Designing a Minibinder for a DUF309 Domain-Containing Protein

A tryptophan, with its broad ring and hydrogen-bonding nitrogen, marked the binding site on the target, a DUF309 domain-containing protein. Around it lay a largely helical surface rich in lysine and arginine. The structures and binding effects described here were computed rather than measured, and may be mistaken.

Target sequence: MEPSLFMLKTDNEINLFFKGVIYFNKNEYTSAHHSWETLWKNIGNNPRRLGLKVFLQLIGIYENLYLNKLDSVRYLIKTSSKLLAKNKEELKSYVEVEDIANFLNIYKDKKISLKVIDELKIKRNGVEFTKTSELNEHLPLPHTKGTKPAP

Starting binder, 90 residues: NNEANLSDEQLDELDEQLEDIVKLAEEEEDLEKLREKAIKYIKLTKKYGMADAETPEVTEAELKVPSSPEGLLKVVDKLDMTSFNYNDVV

Predicted starting complex, target first:
Amino acid sequence: MEPSLFMLKTDNEINLFFKGVIYFNKNEYTSAHHSWETLWKNIGNNPRRLGLKVFLQLIGIYENLYLNKLDSVRYLIKTSSKLLAKNKEELKSYVEVEDIANFLNIYKDKKISLKVIDELKIKRNGVEFTKTSELNEHLPLPHTKGTKPAP
Amino acid sequence: NNEANLSDEQLDELDEQLEDIVKLAEEEEDLEKLREKAIKYIKLTKKYGMADAETPEVTEAELKVPSSPEGLLKVVDKLDMTSFNYNDVV
């Protein structure tokens, strides 16, 4: 199977993704989940959404840790790290991935707490988006490419 | 490193089975095989104690009902989404 190409094609997709980023940076994980889940469903069964799964899994790490489901936390750290590496170049068009990658690498073998998850922030061009008023100044333009669909 | 009951090999098994399911769903070619793999995956998550009793689960019965590709793929997508969170998000 060819690697998926994470790509946001419309203004609505861009807005949903970055609303999720803002909510995540504000530690509003329920709202982040709803924004990213809506985006996941709107794209549908298409490989271009697979990089989004990393962000949904970050929320999952928080929630499973909150419930003390440690095998699930280990699973999510392992699988999100693998998926991030697979989609790294595509995700870089939207957000800096290095802090996320470092977080996952540190905590694959180290005890994790809810506090360290709260301290993880997602940046674009050095900026943490924590306010809705910042959206219009920092949003990328939608990308479209003449990429041939996988059969 | 958290103390846990499952080995790395068991966690890798879960990940690999889900990857196979997602690949089959994207190809939309062998829907009975997709159904069978999804049922096996649900049984495995329960065996390993990773199914969340409070999160809505895709059941084996739900996987057996759809006779159309669209219906089955909808249930499989629901399964995929529960697997990367394992919990209901309020």
């Amino acid at each position: 199977m060819e690697p998926s190409l994470f790509m946001l094609k419309t203004d609505n997709e861009i807005n949903l993704f970055f609303k999720g980023v803002i909510y995540f940076n504000k530690n509003e994980y329920t709202s982040a989940h709803h924004s990213w889940e809506t985006l996941w469903k709107n794209i549908g069964n298409n490989p271009r959404r697979l990089g989004l799964k990393v962000f949904l899994q970050l929320i999952g790490i928080y929630e499973n840790l909150y419930l003390n489901k440690l095998d699930s936390v280990r699973y999510l750290i392992k699988t999100s790290s693998k998926l991030l590496a697979k989609n790294k170049e595509e995700l870089k068009s939207y957000v800096e991935v290095e802090d996320i990658a470092n977080f996952l690498n540190i905590y694959k073998d180290k005890k994790i707490s809810l506090k360290v998850i709260d301290e993880l922030k997602i940046k674009r061009n050095g900026v943490e988006f924590t306010k809705t008023s910042e959206l219009n100044e920092h949003l990328p333009l939608p990308h479209t490419k003449g990429t041939k669909p996988a059969p | 490193n958290n103390e846990a009951n499952l080995s790395d090999e068991q966690l890798d098994e879960l990940d690999e089975q889900l990857e196979d399911i997602v690949k089959l769903a994207e190809e939309e070619e062998d829907l009975e095989k997709l159904r069978e793999k999804a049922i096996k995956y649900i049984k495995l998550t329960k065996k390993y104690g990773m199914a969340d009793a409070e999160t809505p689960e895709v059941t084996e019965a739900e996987l057996k009902v759809p006779s159309s590709p669209e219906g089955l793929l909808k249930v499989v997508d629901k399964l995929d989404m529960t697997s990367f969170n394992y919990n209901d998000v309020v």

At the start, the binder's first helix lay along target Arg74, Tyr75, Lys78 and Lys82, while its fourth helix faced target Trp40, Arg49 and Lys53. Each variant was made from the working design, the best so far, and compared with it.

The first edit was Met81→Ser, in the binder's fourth helix, where methionine lay against target Glu37, Trp40 and Lys41. With serine introduced, binding was predicted to improve, and this became the working design. Ser81 touched only Trp40, and the binder shifted. New salt bridges joined binder Lys78 to target Glu37 and binder Asp80 to target Arg49, and the backbone of binder Met50 hydrogen-bonded to target Ser72, although binder Glu19 lost its bridge to target Lys82. The smaller side chain probably let the helix settle more favorably.

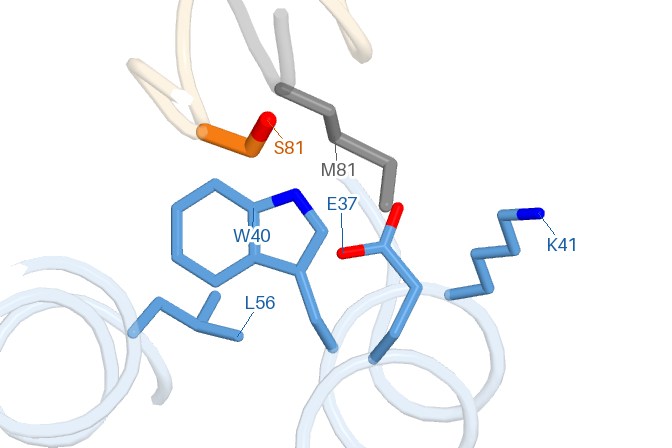
Met81→Ser near target Glu37, Trp40 and Lys41, with the old side chain gray, the new one orange and target residues blue. In every panel, a dashed line is a polar contact in that particular model; the discussion ignores those that don't recur across predictions.

Ala4→Glu altered a binder loop residue that grazed target Leu70, Asp71 and Arg74. Predicted affinity went down. Glutamate rested against Leu70 and Arg74, but the binder moved and lost its new links to target Ser72 and Glu37. A local gain apparently cost more elsewhere.

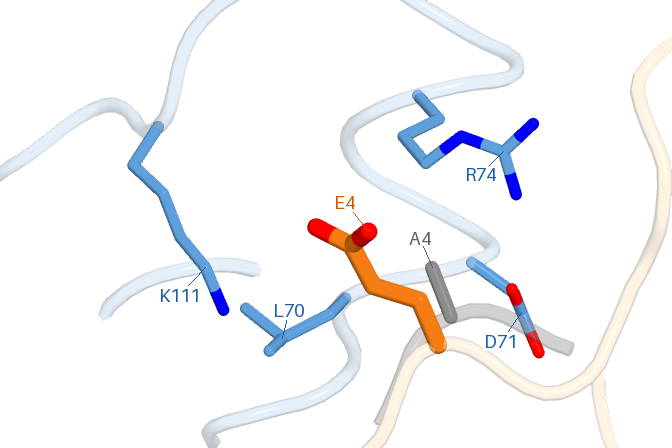
Ala4→Glu near target Leu70, Asp71 and Arg74.

Asn1→Lys changed the binder's first residue, which only brushed target Asn68. This form was predicted to perform far worse than the working design. Lysine found no lasting partner, and the pose shifted. Positive charge may be unwelcome near this basic surface, but the local contacts did not explain so large an effect.

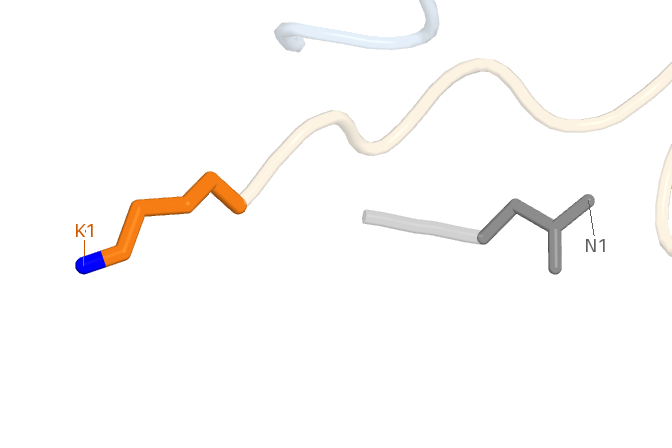
Asn1→Lys, with the old binder laid onto the new pose and no target residue close enough to draw.

Ser81→Asn replaced the binder serine resting on target Trp40. Carrying it, the binder was greatly impaired in predicted binding. Asparagine hardly reached the ring, and the displaced binder lost its bridge to target Glu37. Since serine outperformed both methionine and asparagine, small size seemed to matter more than polarity alone.

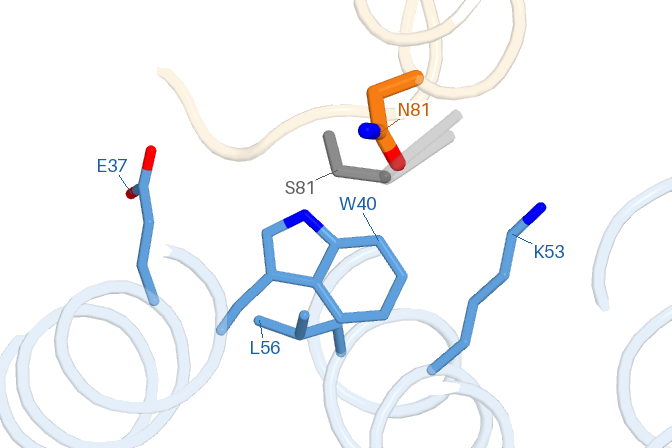
Ser81→Asn near target Glu37, Trp40 and Lys53.

Leu11→Phe enlarged a residue of the binder's first helix that nestled against target Arg74, Tyr75 and Lys78. With this edit, binding was expected to weaken sharply. No reliable pose emerged, so new contacts could not be assigned. The rigid ring may not have fitted the space leucine filled.

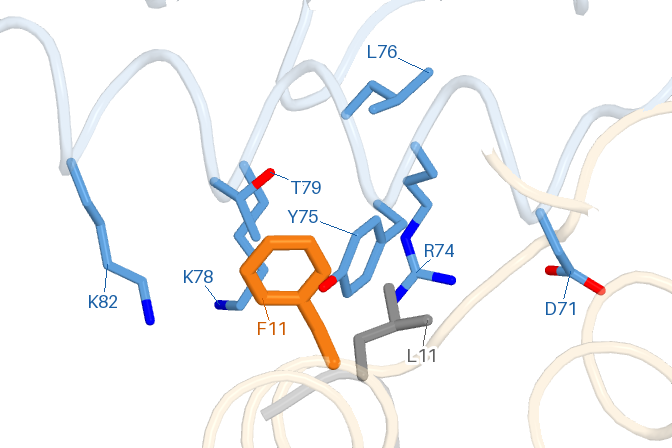
Leu11→Phe laid onto the earlier design's pose, near target Arg74, Tyr75 and Lys78.

Leu11→Gln put a polar side chain in place of the same leucine, beside target Tyr75. Predicted affinity fell steeply, again without a trustworthy pose. Together, the two substitutions suggested a need for both leucine's shape and its nonpolar surface, which suits a tyrosine ring and the hydrocarbon stems of arginine and lysine.

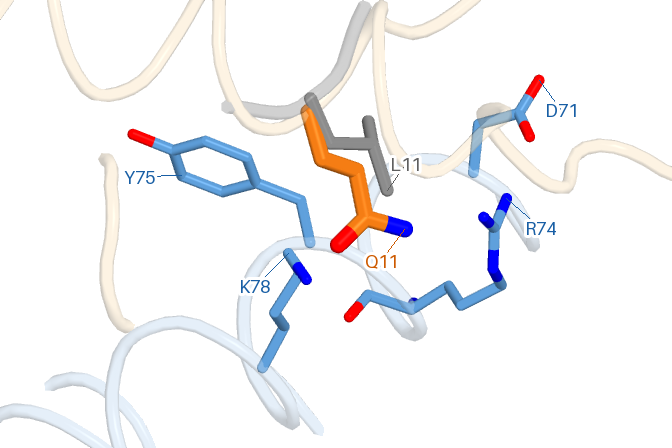
Leu11→Gln laid onto the earlier design's pose, near target Arg74, Tyr75 and Lys78.

Asp8→Asn neutralized a residue of the binder's first helix that formed a salt bridge with target Arg74. This form performed far worse in the prediction. Asparagine kept a hydrogen bond to Arg74, but the binder shifted and lost its links to target Ser72 and Glu37. As the two side chains are nearly the same shape, the charge was probably what mattered.

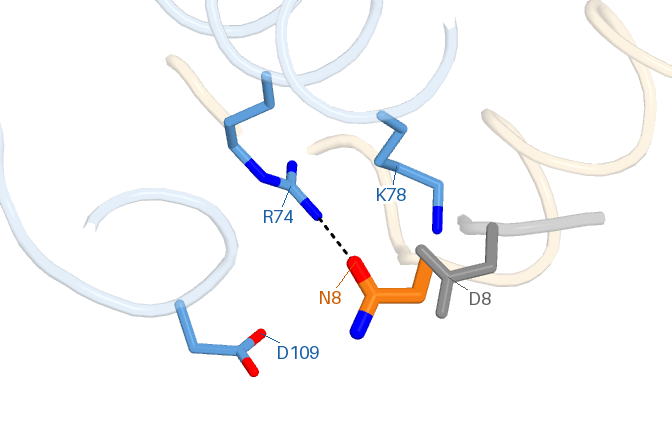
Asp8→Asn near target Arg74 and Lys78.

Met50→Phe changed a binder loop residue that lay against target Asp71, Ser72 and Tyr75. The resulting binder was impaired in predicted binding. Phenylalanine touched the same residues, but the backbone hydrogen bond to Ser72 disappeared and the pose moved. Flexible methionine presumably followed this surface better than a ring could.

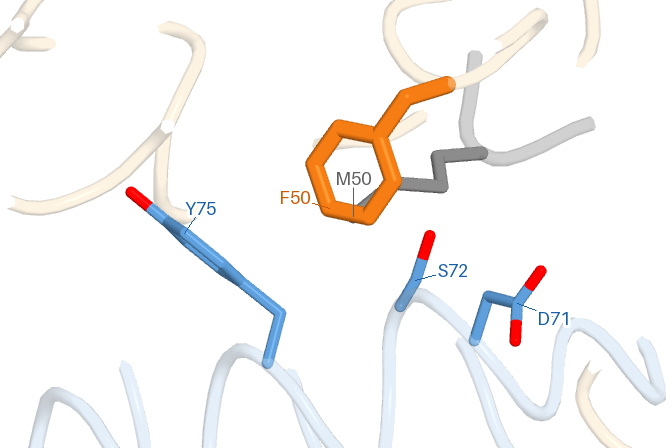
Met50→Phe near target Asp71, Ser72 and Tyr75.

Glu54→Gln removed a charge from a binder loop residue with no persistent target contact. Binding was predicted to weaken. Glutamine also had no partner, yet the binder shifted and its Met50 lost contact with target Asp71. The cause, perhaps long-range electrostatics, was not evident from the contacts.

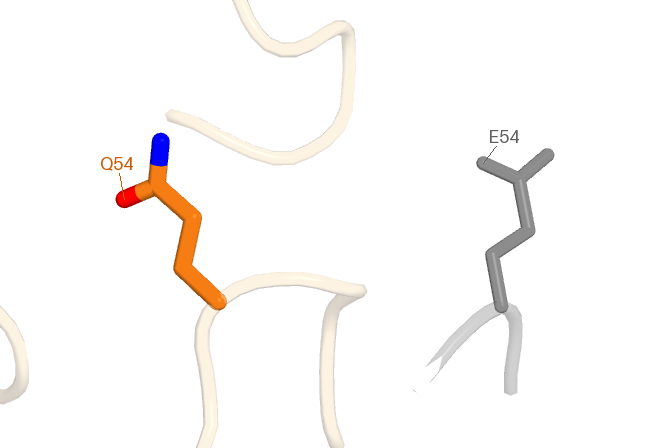
Glu54→Gln, with the old binder laid onto the new pose and no target residue close enough to draw.

Asn5→Met replaced a binder loop residue whose backbone hydrogen-bonded to target Asp71. Computed affinity declined. Methionine only skimmed Asp71, and the bond was gone. A side chain can influence where its backbone lies, and asparagine may have favored the loop shape that this bond required.

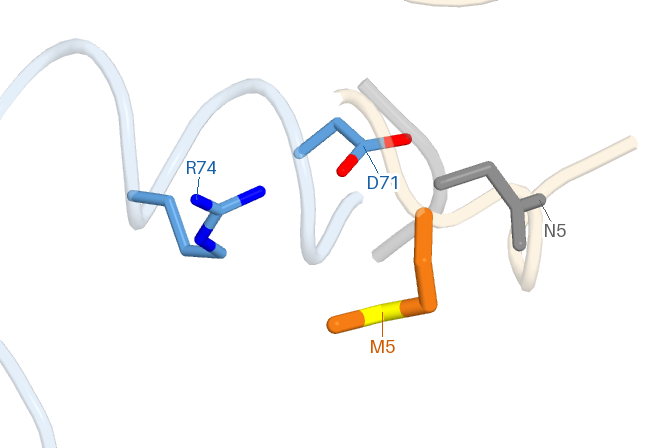
Asn5→Met near target Asp71 and Arg74.

The next variant combined Asn1→Glu + Val22→Gln + Ala53→Thr. Of these binder residues, Asn1 brushed target Asn68, while Val22 in the first helix and Ala53 in a loop had no regular partner. It was predicted to perform worse than the working design. Only Gln22 reached the target, grazing Lys53, and the shifted binder lost its bridges to target Glu37 and Arg49. No single edit could be blamed.

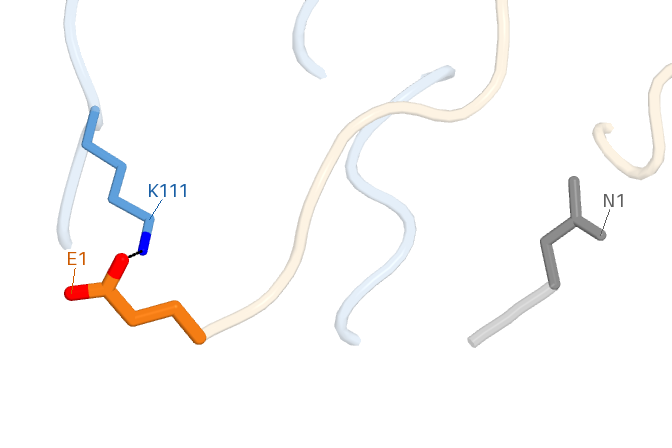
Asn1→Glu, with the old binder laid onto the new pose, near target Lys111.

Gly49→Ser added a side chain to a binder loop in light contact with target Lys69 and Ser72. Carrying it, the binder was severely impaired in predicted binding. Serine's own contacts were similar, but nearby binder Met50 lost its packing against target Asp71 and Ser72, and binder Asp52 lost its bridge to Lys69. New hydrogen bonds to target Trp40 and Glu37 did not compensate. Glycine permits backbone angles that other residues resist, and the loop may have needed them.

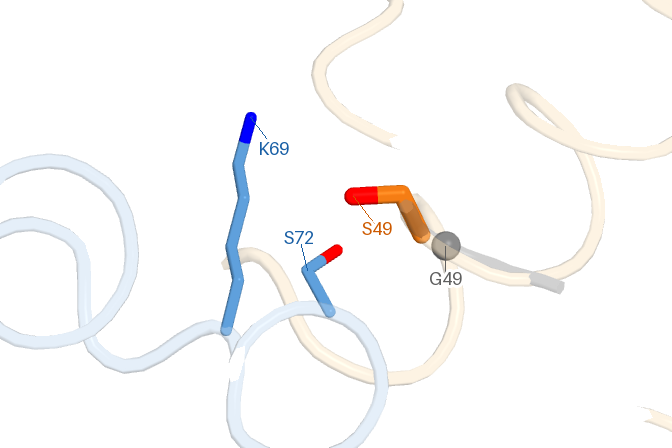
Gly49→Ser near target Lys69 and Ser72.

Asp88→Ala trimmed a residue in the binder's tail that made faint contact with target Lys41. With alanine there, binding was expected to weaken greatly. The new residue brushed target Leu67 instead, and binder Met50 and Phe84 both lost contacts with target Ser72. The negative charge may have helped position the tail.

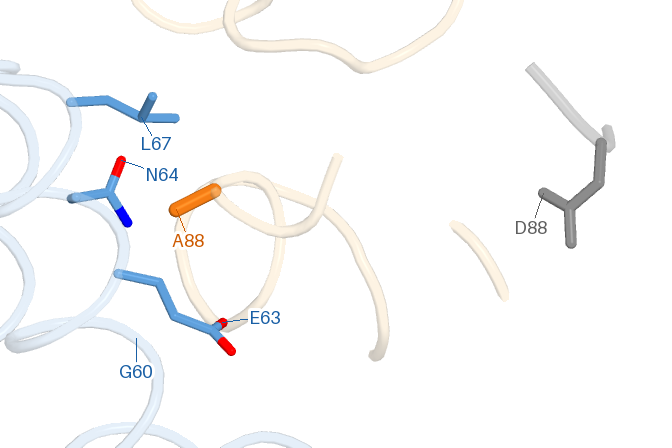
Asp88→Ala near target Glu63, Asn64 and Leu67.

Asn2→Gln + Val22→Asn + Asp80→Tyr came next. Binder Asn2 grazed target Asn68 and Leu70, Val22 had no partner, and Asp80, in the fourth helix, touched target Trp40 and formed salt bridges with Arg49 and Lys53. Predicted affinity dropped sharply. Gln2 and Asn22 made no lasting contact, while Tyr80 lay against target Trp40, Leu50 and Lys53 without the bridges. Its bulk may have caused the accompanying shift in pose, though its effect was not isolated.

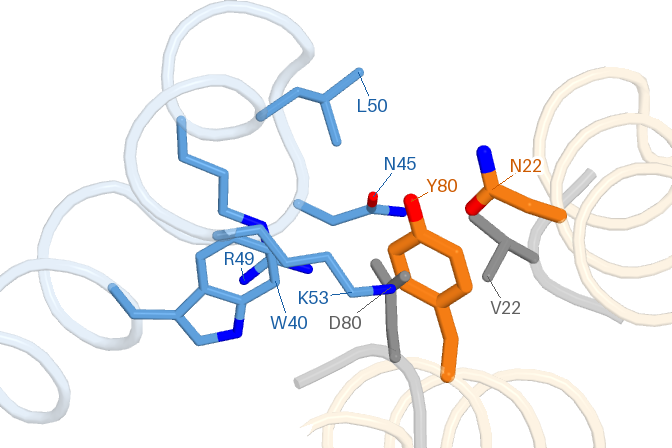
Asp80→Tyr and Val22→Asn near target Trp40, Asn45, Arg49, Leu50 and Lys53.

Thr55→Ser + Pro66→Leu + Asp80→Asn changed the same binder aspartate beside target Trp40, Arg49 and Lys53, along with a loop residue and a third-helix residue that had no steady target contact. This form was predicted to perform better and became the working design. Asn80 gave up the salt bridges but stayed against Trp40 and hydrogen-bonded to Lys53 through both backbone and side chain. Binder Asp77 and Ser81 gained hydrogen bonds to target Trp40 and Glu37, respectively, but these had also appeared with Gly49→Ser and could not alone explain the gain. Ser55 and Leu66 remained out of contact, although replacing proline might have steadied its helix. The credit belonged to the combination.

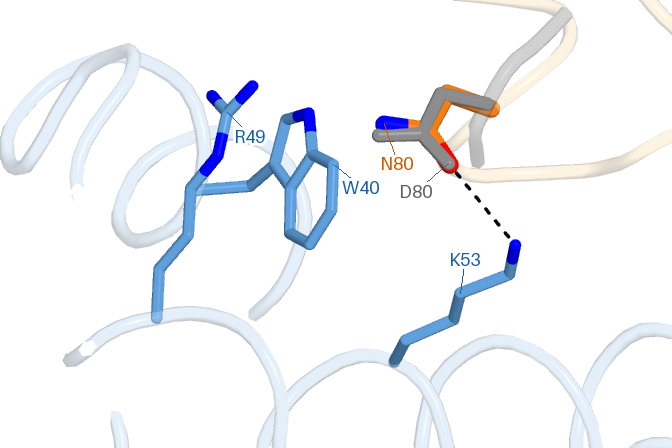
Asp80→Asn near target Trp40, Arg49 and Lys53.

Leu11→Asp + Met50→Glu + Ala51→Trp altered binder Leu11 and Met50, which both leaned on target Tyr75, and Ala51, whose backbone hydrogen-bonded to target Lys69. The resulting binder was greatly impaired in predicted binding and had no dependable pose. Placing charges at nonpolar contacts was a plausible cause, consistent with the earlier Leu11 variants, but the edits could not be separated.

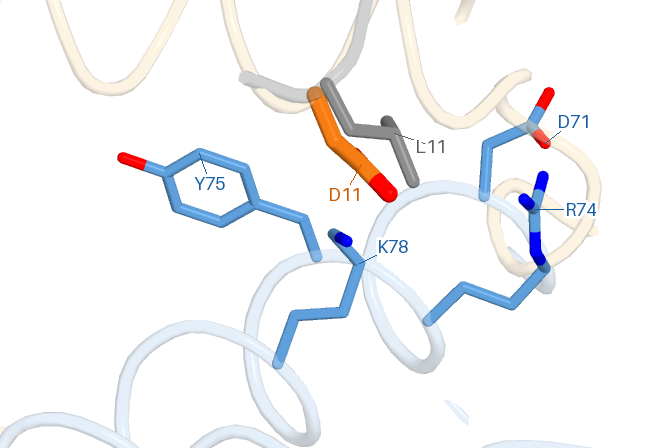
Leu11→Asp laid onto the earlier design's pose, near target Asp71, Arg74, Tyr75 and Lys78.

The best design overall carried Thr55→Ser + Pro66→Leu + Asp80→Asn + Met81→Ser. It was predicted to bind far better than the starting binder, with a confidently modelled interface.

Final sequence: NNEANLSDEQLDELDEQLEDIVKLAEEEEDLEKLREKAIKYIKLTKKYGMADAESPEVTEAELKVLSSPEGLLKVVDKLNSTSFNYNDVV

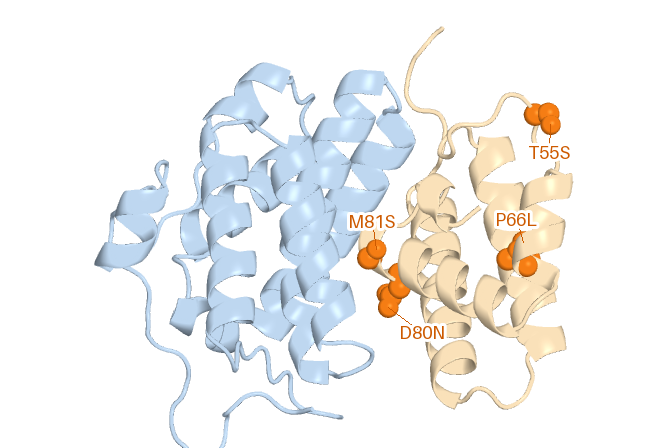
The final complex, with the target pale blue, the binder pale orange and side chains that differ from the start shown as orange spheres.

The predictions favored nonpolar side chains around target Tyr75, notably leucine at binder position 11 and methionine at 50, accompanied by Leu14 and Phe84. Acidic binder residues bordered this patch, with Asp8 pairing with target Arg74, Asp12 with Lys78 and Asp15 with Lys82, though only Asp8 was tested. Beside target Trp40, the predictions favored a small serine at binder position 81 and, within a combined edit, asparagine at 80. Binder Asp77 and Lys78 supplied salt bridges there to target Arg49 and Glu37.

The predictions also favored keeping binder Asn5, Gly49 and Asp88. They disfavored aromatic rings at positions 11 and 50, polar groups at 11, larger side chains at 81, and the loss of negative charge at 8, 54 or 88. Even lightly contacting residues called for caution, since editing them often disturbed contacts elsewhere on the target.